The target is 5-carboxymethyl-2-hydroxymuconate isomerase from Moraxella.

Target sequence: MPQVIIELAPSVKASEQAVLTAVNQALDDSGVFRLSDIKSRLYRPEFCLVGDGTMPQGFVYVKVAIMAGRSDEIKANLAECVMTALKNLLSADNPDIQYGVEVVDLAGYLKG

Starting nanobody, numbered sequentially along the chain: QVQLQESGGGLEQPGGSLRLSCATSGVTISNFNSGWYRQAPGKQRELVATFGRKGNTYYADFVEGRFTISRDNAKNTVYLQMNGLRPEDTAVYYCHALIGGPDGGRPQFYWGQGTQVTVSS

The predicted pose of the binder on its target:
């Protein structure tokens, strides 16, 4: 039941659909999830600030929320595969952006 | 019982090549996420490459096109072809497998014992 939130700074040169596809593909390739259960959305915040504004302002952040009970090794591997997929997609056109990937447990989650 | 056994490590010169193998027993690896991590002395273990369940491959930045991961389903084996070796590639290389999923039991992460790769400086 992965719920995936992607935040992409306005300055990042990317196809939003390509980013969504790359992240979902990395999660699907893990074998941990059914493909149809991976639900991703991408936001480009209208206003962002990195530090005090004097450094590169590009970033991507991905939060992957999953059902509780997976080991730390599984969560780390998921994060690393998503990170790798993002860097493979984005690094050539965006040499100065920062990447963050977080895998967390869903809390009090009910699926209908 | 799932077991992963690495081989193919050794001593090499800068610019040289090695091919690592990871033989898997106790399960058929053809539909599992599998790949390689490495750990240099005093450093944290880091991902090198992953061969995804559906055949897509993922590489860490430091690989820079020099390594290729592959899978031979008939031999239940994952390979890491390492070209253009550098002294900073010196580490113990561990294969891994992520086994299980929504229809195949609780997902579990397995490690091999490791194989040493040493690139002279």
């Amino acid at each position: 039941m992965p719920q995936v939130i992607i935040e992409l700074a306005p300055s990042v040169k990317a196809s939003e659909q390509a980013v969504l596809t790359a992240v979902n593909q990395a999660l699907d390739d893990s074998g941990v999830f059914r493909l149809s259960d991976i639900k991703s959305r991408l936001y480009r915040p209208e206003f962002c600030l990195v530090g005090d504004g004097t450094m590169p302002q590009g970033f991507v952040y991905v939060k992957v929320a999953i059902m509780a009970g997976r080991s730390d090794e599984i969560k780390a591997n998921l994060a690393e595969c998503v990170m790798t997929a993002l860097k493979n997609l984005l690094s050539a056109d965006n040499p100065d952006i920062q990447y963050g990937v977080e895998v967390v447990d869903l809390a009090g989650y009910l699926k209908g | 019982q799932v077991q992963l056994q690495e081989s193919g490590g050794g001593l090499e010169q800068p610019g040289g090549s090695l091919r690592l193998s990871c033989a898997t027993s106790g399960v058929t690896i053809s539909n599992f996420n599998s790949g390689w991590y490495r750990q240099a002395p005093g450093k944290q273990r880091e991902l090198v490459a992953t061969f995804g369940r559906k055949g897509n491959t993922y590489y860490a930045d430091f690989v820079e096109g020099r390594f290729t991961i592959s899978r031979d389903n008939a031999k239940n084996t994952v390979y890491l072809q390492m070209n253009g070796l550098r002294p900073e590639d010196t580490a113990v290389y561990y294969c891994h497998a992520l086994i299980g999923g929504p229809d195949g039991g609780r997902p579990q992460f397995y490690w091999g014992q490791g194989t040493q790769v040493t690139v002279s400086s």

All structures and effects on binding described here are computed by a model rather than measured.

Problem: What happens when the binder's CDR3 takes Pro107 to Leu and Phe109 to Val?

Solution: Predicted affinity is much lower, so the starting design remains the current lead. There, Pro107 rests on target Val32, and Phe109 lies across a target helix at Glu73, Ile74 and Asn77. Valine may be too small to cover that surface, but the candidate cannot be placed reliably and either replacement could be responsible.

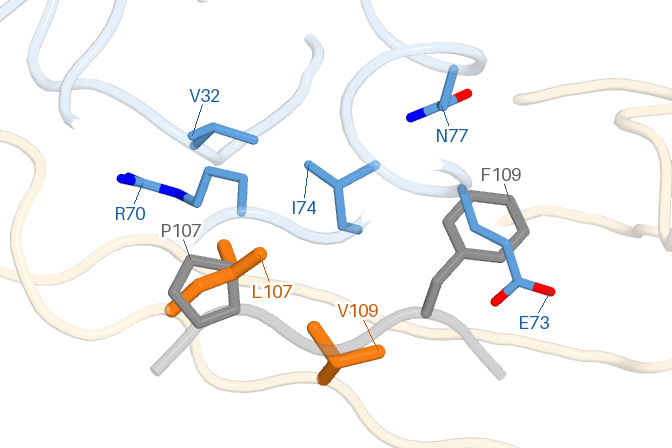
Pro107 to Leu and Phe109 to Val, with old side chains gray, new ones orange, and target Val32, Glu73, Ile74 and Asn77 blue. The close-ups each come from a single predicted structure, whose polar contacts are dashed; the description keeps to bonds found in a majority of the models.

Problem: How does Asn56 to Phe in CDR2 fare alongside Phe109 to Val?

Solution: Again predicted affinity is far lower, and neither is kept. Asn56 hydrogen-bonds to target Gln25 and Asp29, which a phenyl ring cannot do. No dependable binding arrangement emerges, and the recurring Val109 is a suspect, though it is never tested alone.

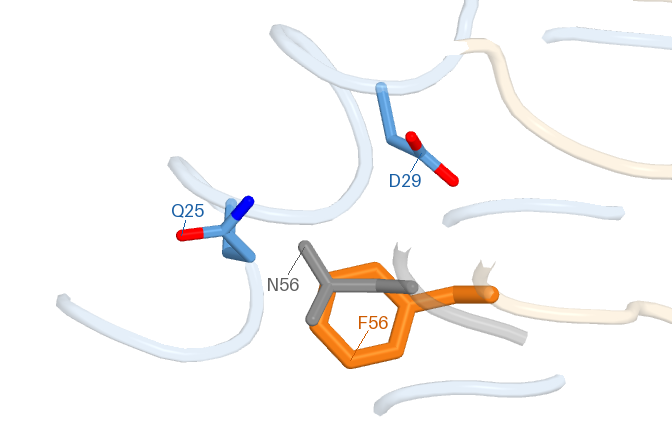
Asn56 to Phe, with target Gln25 and Asp29.

Problem: What follows from Asn33 to Gln in CDR1 and Asn56 to Arg in CDR2?

Solution: Predicted affinity is higher, and this candidate becomes the current lead. The longer Gln33 stays against target Ser30 and adds a hydrogen bond to Asn77. Arg56 still lies on target Gln25 and Asp29, but trades hydrogen bonds for salt bridges to Asp28 and Asp29. Positive charge plausibly suits this acidic patch, although either replacement could supply the gain, which comes despite a few lost CDR2 contacts.

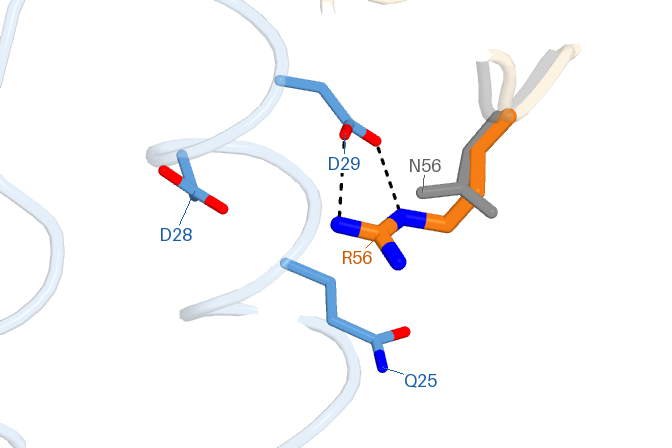
Asn56 to Arg, with target Gln25, Asp28 and Asp29.

Problem: What if the same positions take Gln33 to Phe and Arg56 to Ser?

Solution: The candidate has much lower predicted affinity and is set aside. Its placement is uncertain, but phenylalanine cannot hydrogen-bond to target Asn77, and serine lacks the reach and charge to pair with target Asp28 and Asp29.

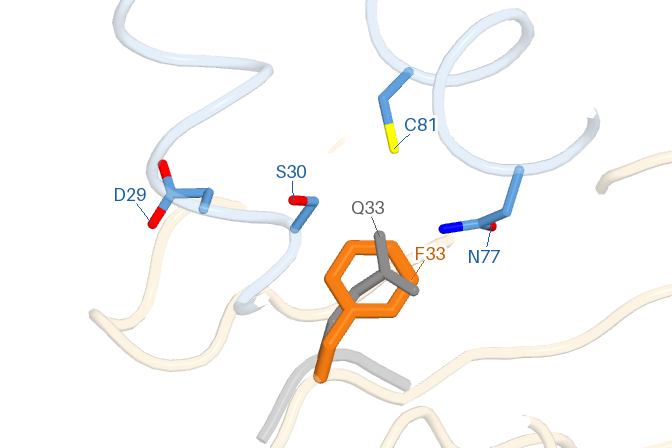
Gln33 to Phe, with target Asp29, Ser30, Asn77 and Cys81.

Problem: What do Pro102 to Phe and Asp103 to Tyr do in CDR3?

Solution: They lower predicted affinity, so the current lead stands. Phe102 preserves proline's contact with target Phe33 and Arg34 and adds backbone hydrogen bonds to Gly31 and Val32. Tyr103, however, only leans on target Arg34, where aspartate forms a salt bridge. Losing that charge pair, along with binder Tyr37's hold on target Glu80, may outweigh the additions.

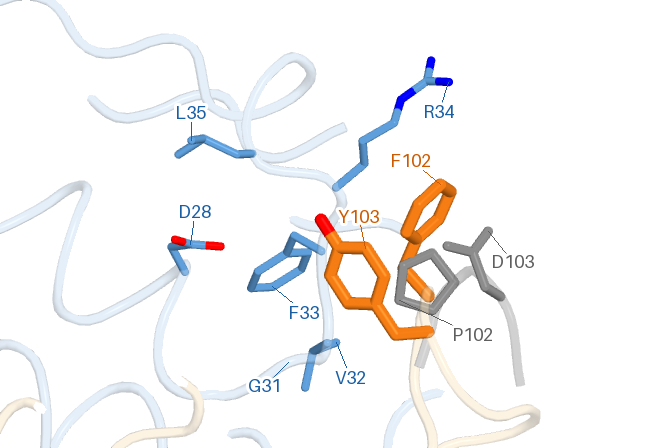
Pro102 to Phe and Asp103 to Tyr, with target Gly31 through Arg34.

Problem: How about His96 to Asn with Pro107 to Tyr, both in CDR3?

Solution: Predicted affinity is far lower, and both are discarded. Asn96 gives up histidine's faint contact with target Asn77. Tyr107 still meets target Val32 and adds a hydrogen bond to the Gly31 backbone. Yet binder Tyr37, Arg53 and Leu98 each lose some packing, suggesting that the pair unsettles the wider fit.

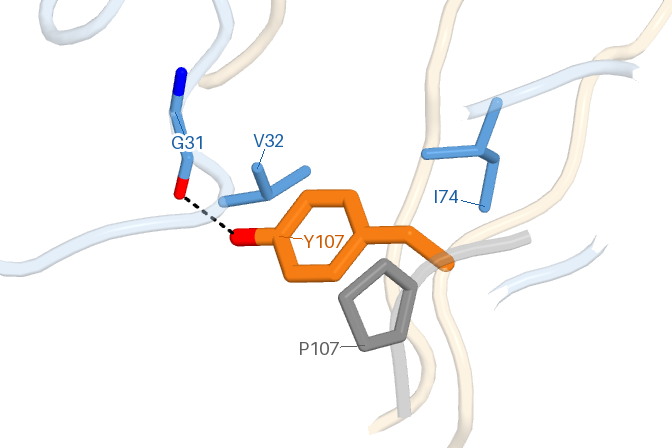
Pro107 to Tyr, with target Gly31, Val32 and Ile74.

Problem: What comes of Tyr58 to Trp in CDR2 and Gly100 to Val in CDR3?

Solution: The result is lower predicted affinity, and the current lead stays. Trp58 retains tyrosine's hydrogen bond to target Asp29 and its packing against Thr84 and Ala85, and also reaches Asn88. Val100, like glycine, only grazes the target, but binder Pro102 and Asp103 lose their contacts at target Phe33 and Arg34. The loop may need glycine's backbone freedom.

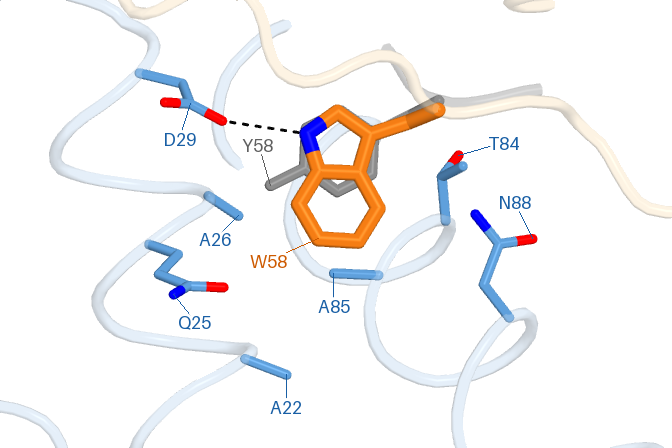
Tyr58 to Trp, with target Asp29, Thr84, Ala85 and Asn88.

Problem: What is the effect of Leu98 to Met and Arg106 to Lys in CDR3?

Solution: Predicted affinity is about the same, and neither is adopted. Met98 covers target Val32 and Ile74 as leucine does, exchanging contact with Ser30 for Asn77. Lys106 preserves the hydrogen bond to the target's Gly69 backbone. Similar chemistry appears to do similar work.

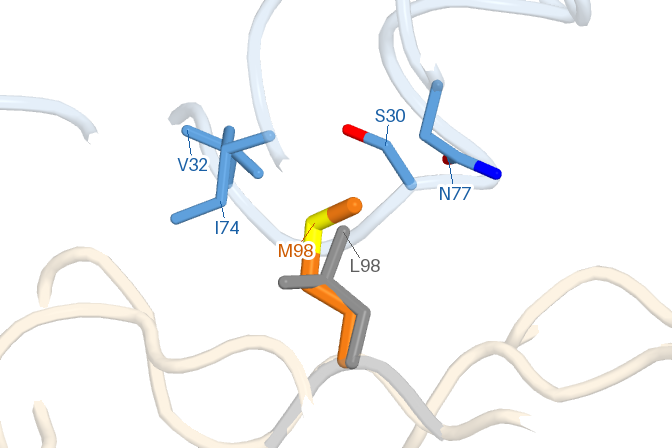
Leu98 to Met, with target Ser30, Val32, Ile74 and Asn77.

Problem: Where do His96 to Tyr and Pro102 to Val leave the design?

Solution: Predicted affinity hardly moves, so the current lead is retained. Tyr96 turns a marginal contact with target Asn77 into a hydrogen bond. Val102 still sits on target Phe33 and Arg34 and adds a backbone bond to Gly31. Binder Asp103 loses its salt bridge to target Arg34, perhaps cancelling those gains.

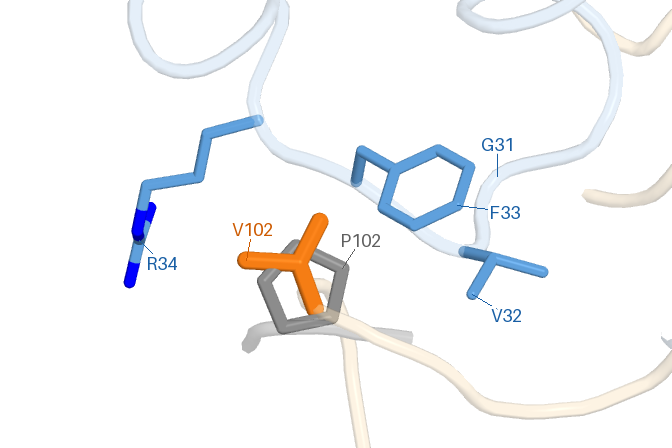
Pro102 to Val, with target Gly31 through Arg34.

Problem: What happens with Tyr58 to Phe and Tyr59 to Gln in CDR2?

Solution: Predicted affinity is essentially unchanged, and neither carries forward. Lacking the hydroxyl, Phe58 loses the hydrogen bond to target Asp29, and it stays on Ala85 but not Thr84. Position 59 only brushes target Thr84 and Asn88 either way. The neutral bond from Tyr58 therefore seems to contribute little.

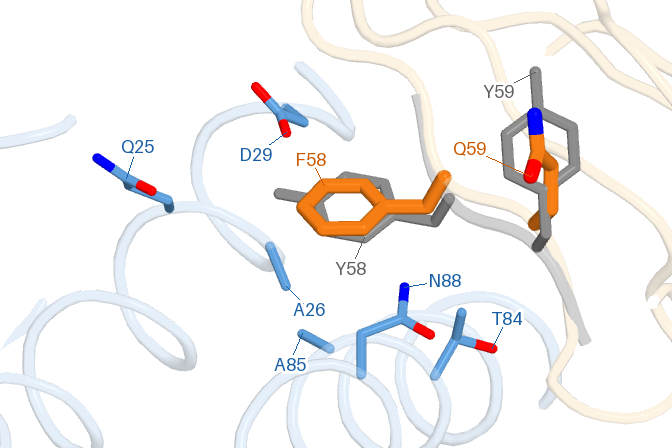
Tyr58 to Phe and Tyr59 to Gln, with target Asp29, Thr84, Ala85 and Asn88.

Problem: How does a candidate with Leu98 to Gly and Pro102 to Arg compare?

Solution: Its predicted affinity is much lower, and it is dropped. The model finds no convincing complex, so any explanation is tentative. Glycine removes the side chain covering target Ser30, Val32 and Ile74, while Arg102 would bring positive charge near target Arg34.

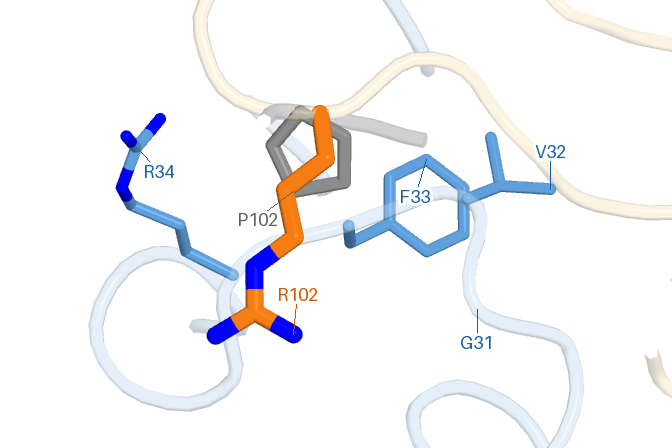
Pro102 to Arg, laid onto the earlier design's pose, with target Gly31 through Arg34.

Problem: What do Phe32 to His in CDR1 and Tyr58 to Arg in CDR2 bring?

Solution: Predicted affinity is higher, and both join the current lead. Arg58 keeps the packing on target Thr84 and Ala85, adds Ala26, and replaces the hydrogen bond to Asp29 with a salt bridge. Its long stem and charged tip seem to suit this mixed surface, even though binder Arg56 loses its bridge to target Asp28. Binder position 32 makes no lasting contact before or after, but an indirect contribution remains possible.

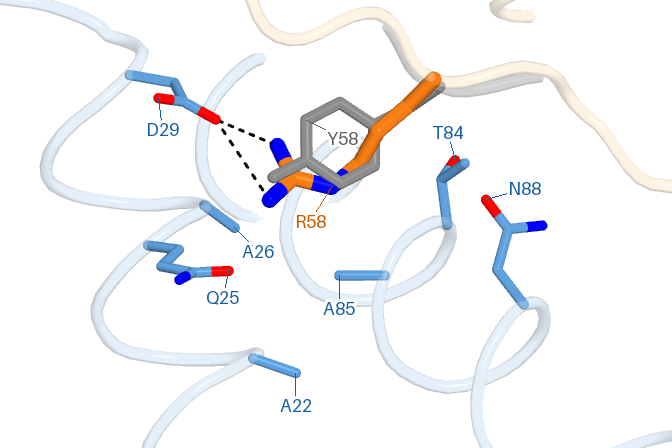
Tyr58 to Arg, with target Ala26, Asp29, Thr84 and Ala85.

Problem: What if the binder now takes Arg58 to His and Arg106 to Asn?

Solution: This gives lower predicted affinity, so both arginines stay. His58 rests on target Thr84 and Ala85 and hydrogen-bonds to Asn88, but gives up Ala26 and the Asp29 salt bridge. The shorter Asn106 no longer reaches the target's Gly69 backbone. Either loss could matter.

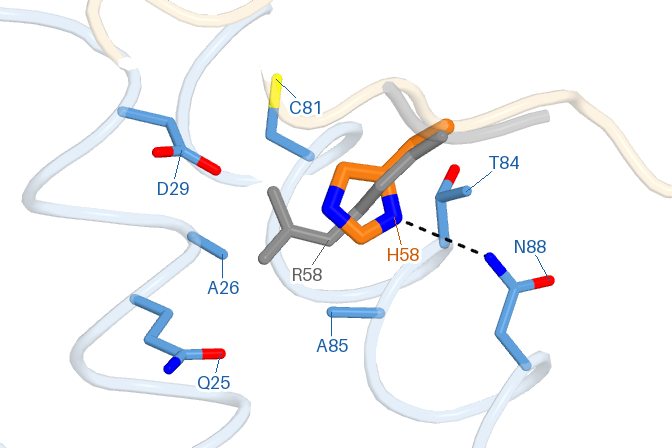
Arg58 to His, with target Ala26, Asp29, Thr84, Ala85 and Asn88.

Problem: How do Tyr59 to Arg in CDR2 and Leu98 to Arg in CDR3 fare?

Solution: Predicted affinity is far lower, and neither is kept. Position 59 bonds to target Asn88 through its backbone with either side chain. Arg98 stays against target Ser30 and Val32 but leaves Ile74, and binder Arg58 comes off target Thr84. A charge on leucine's hydrophobic patch is a likely cost.

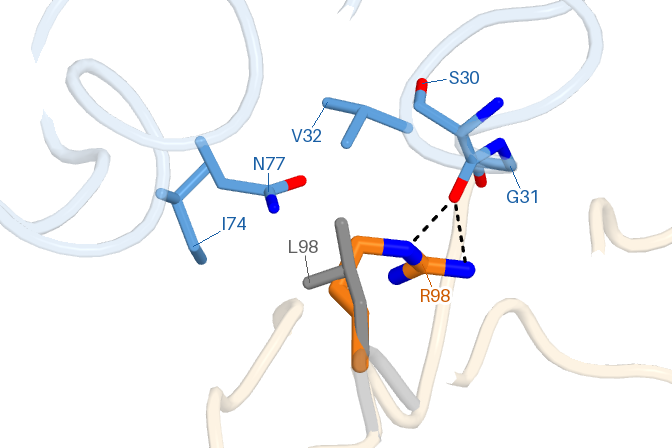
Leu98 to Arg, with target Ser30, Val32 and Ile74.

Problem: What results from Lys54 to Arg in CDR2 and Gly101 to Arg in CDR3?

Solution: Predicted affinity stays roughly level, leaving the current lead in place. Arg54 preserves the salt bridge to target Asp28 and adds packing there, while position 101 still only skims target Gly31. Small gains elsewhere may balance binder Arg106's lost bond to target Gly69.

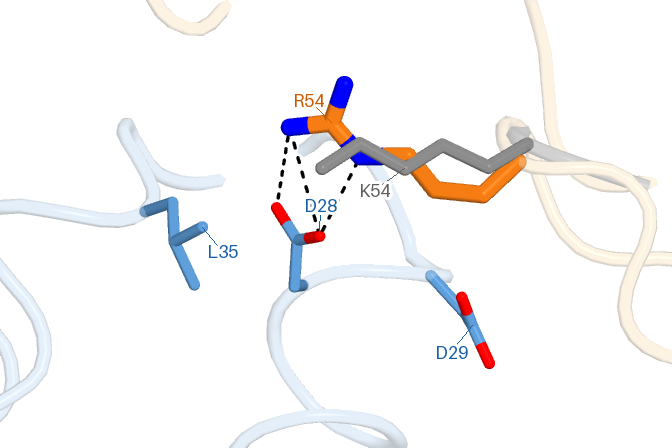
Lys54 to Arg, with target Asp28, Asp29 and Leu35.

Problem: What about Gln108 to Gly and Phe109 to His in CDR3?

Solution: The pair has much lower predicted affinity and is rejected. Position 108 remains marginal to target Ile74, and His109 meets the same target Glu73, Ile74 and Asn77 as phenylalanine, so local contacts do not explain the drop. A more polar ring or looser backbone may disturb the fit, since binder Gln33, Tyr37 and Arg58 lose contacts along that helix.

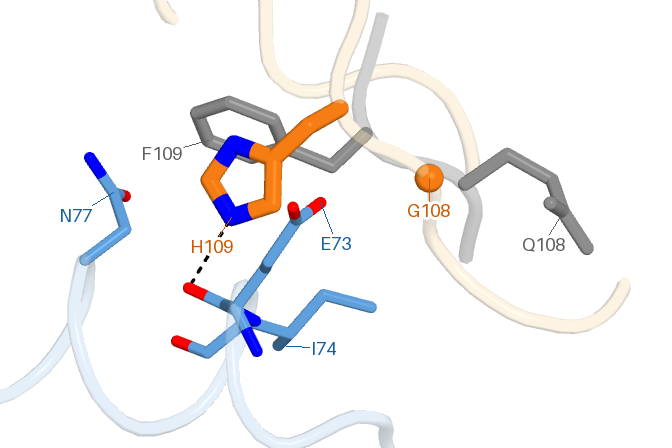
Gln108 to Gly and Phe109 to His, with target Glu73, Ile74 and Asn77.

Problem: How does Arg58 to His do when paired with Arg106 to His?

Solution: Predicted affinity comes out lower, and the current lead holds. His58 again trades target Ala26 and the Asp29 salt bridge for a hydrogen bond to Asn88, while His106 loses target Gly69. Shorter and mostly uncharged, histidine seems a poor substitute at one or both sites.

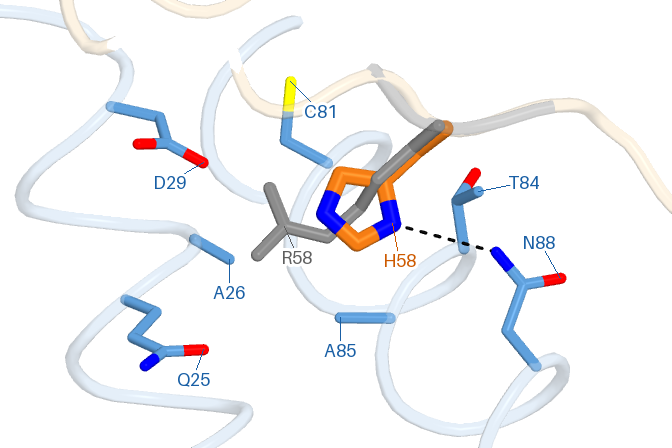
Arg58 to His, with target Ala26, Asp29 and Asn88.

Problem: What follows from Lys54 to Gly in CDR2 and Gln108 to Leu in CDR3?

Solution: Predicted affinity is sharply lower, and both are discarded. Gly54 cannot form lysine's salt bridge to target Asp28, and binder Arg106 loses its bond to target Gly69. Leu108, like glycine and glutamine, scarcely meets target Ile74. The missing charge is a plausible cause, but both candidates replacing Gln108 fare badly, so that residue may matter indirectly.

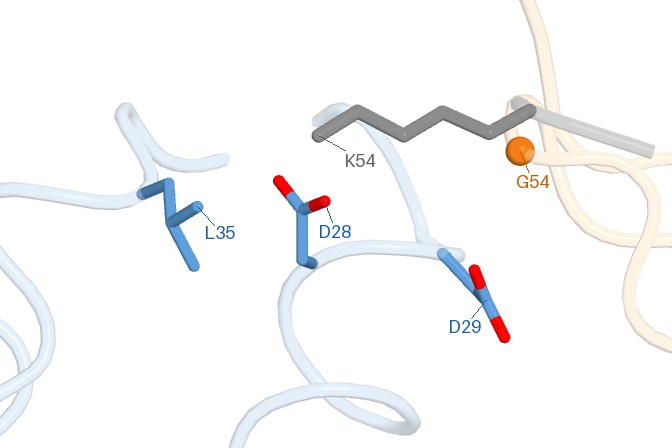
Lys54 to Gly, with target Asp28, Asp29 and Leu35.

Problem: What do Pro102 to Asp and Pro107 to Ala do in CDR3?

Solution: They yield lower predicted affinity and are not adopted. Asp102 retains little of proline's contact with target Phe33 and Arg34, despite a charge that could complement the latter, and Ala107 only grazes target Val32 and Ile74. Binder Asp103 and Arg106 also lose their partners, suggesting that one or both prolines help shape the loop.

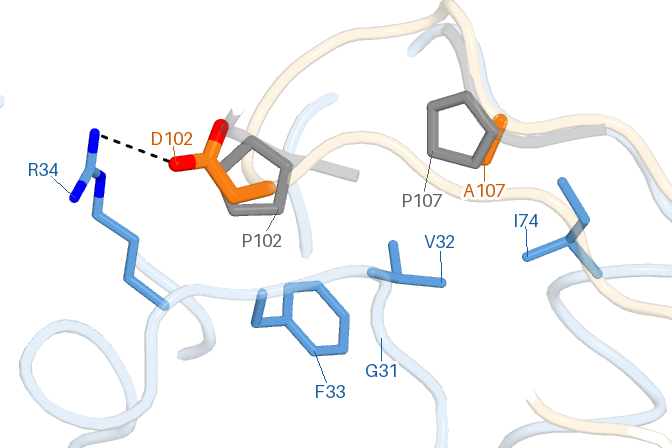
Pro102 to Asp and Pro107 to Ala, with target Val32, Phe33, Arg34 and Ile74.

The best design overall carries Phe32 to His, Asn33 to Gln, Asn56 to Arg and Tyr58 to Arg. Its predicted affinity is much higher than the starting design's, and its interface is modelled with confidence.

Final sequence: QVQLQESGGGLEQPGGSLRLSCATSGVTISNHQSGWYRQAPGKQRELVATFGRKGRTRYADFVEGRFTISRDNAKNTVYLQMNGLRPEDTAVYYCHALIGGPDGGRPQFYWGQGTQVTVSS

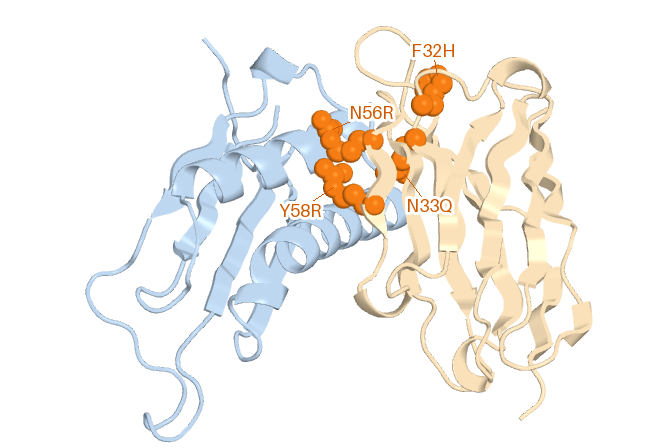
The final complex, with the target pale blue, the binder pale orange, and side chains that differ from the start as orange spheres.

Against this target, the predictions favor long, positive CDR2 side chains around target Asp28 and Asp29. Binder Arg53 and Lys54 pair with the first, and Arg56 and Arg58 with the second. Arginine also appears acceptable at binder position 54. Beside this patch, binder Gln33 and framework Tyr37 offer hydrogen bonds to target Asn77, with the tyrosine also reaching target Glu80.

In CDR3, the predictions favor hydrophobic cover for target Val32 and Ile74: leucine or methionine at binder position 98, proline at 107 and phenylalanine at 109. They also favor a loop that keeps binder Pro102 on target Phe33, binder Asp103 near target Arg34, and a long hydrogen-bond donor at binder position 106 near target Gly69.

Because replacements come in pairs, these single-position preferences are inferences. The computed results argue against removing positive charge from CDR2, putting glycine or arginine at binder position 98, shrinking Phe109, or assuming that residues with little contact, such as binder Gly100 and Gln108, are free to change.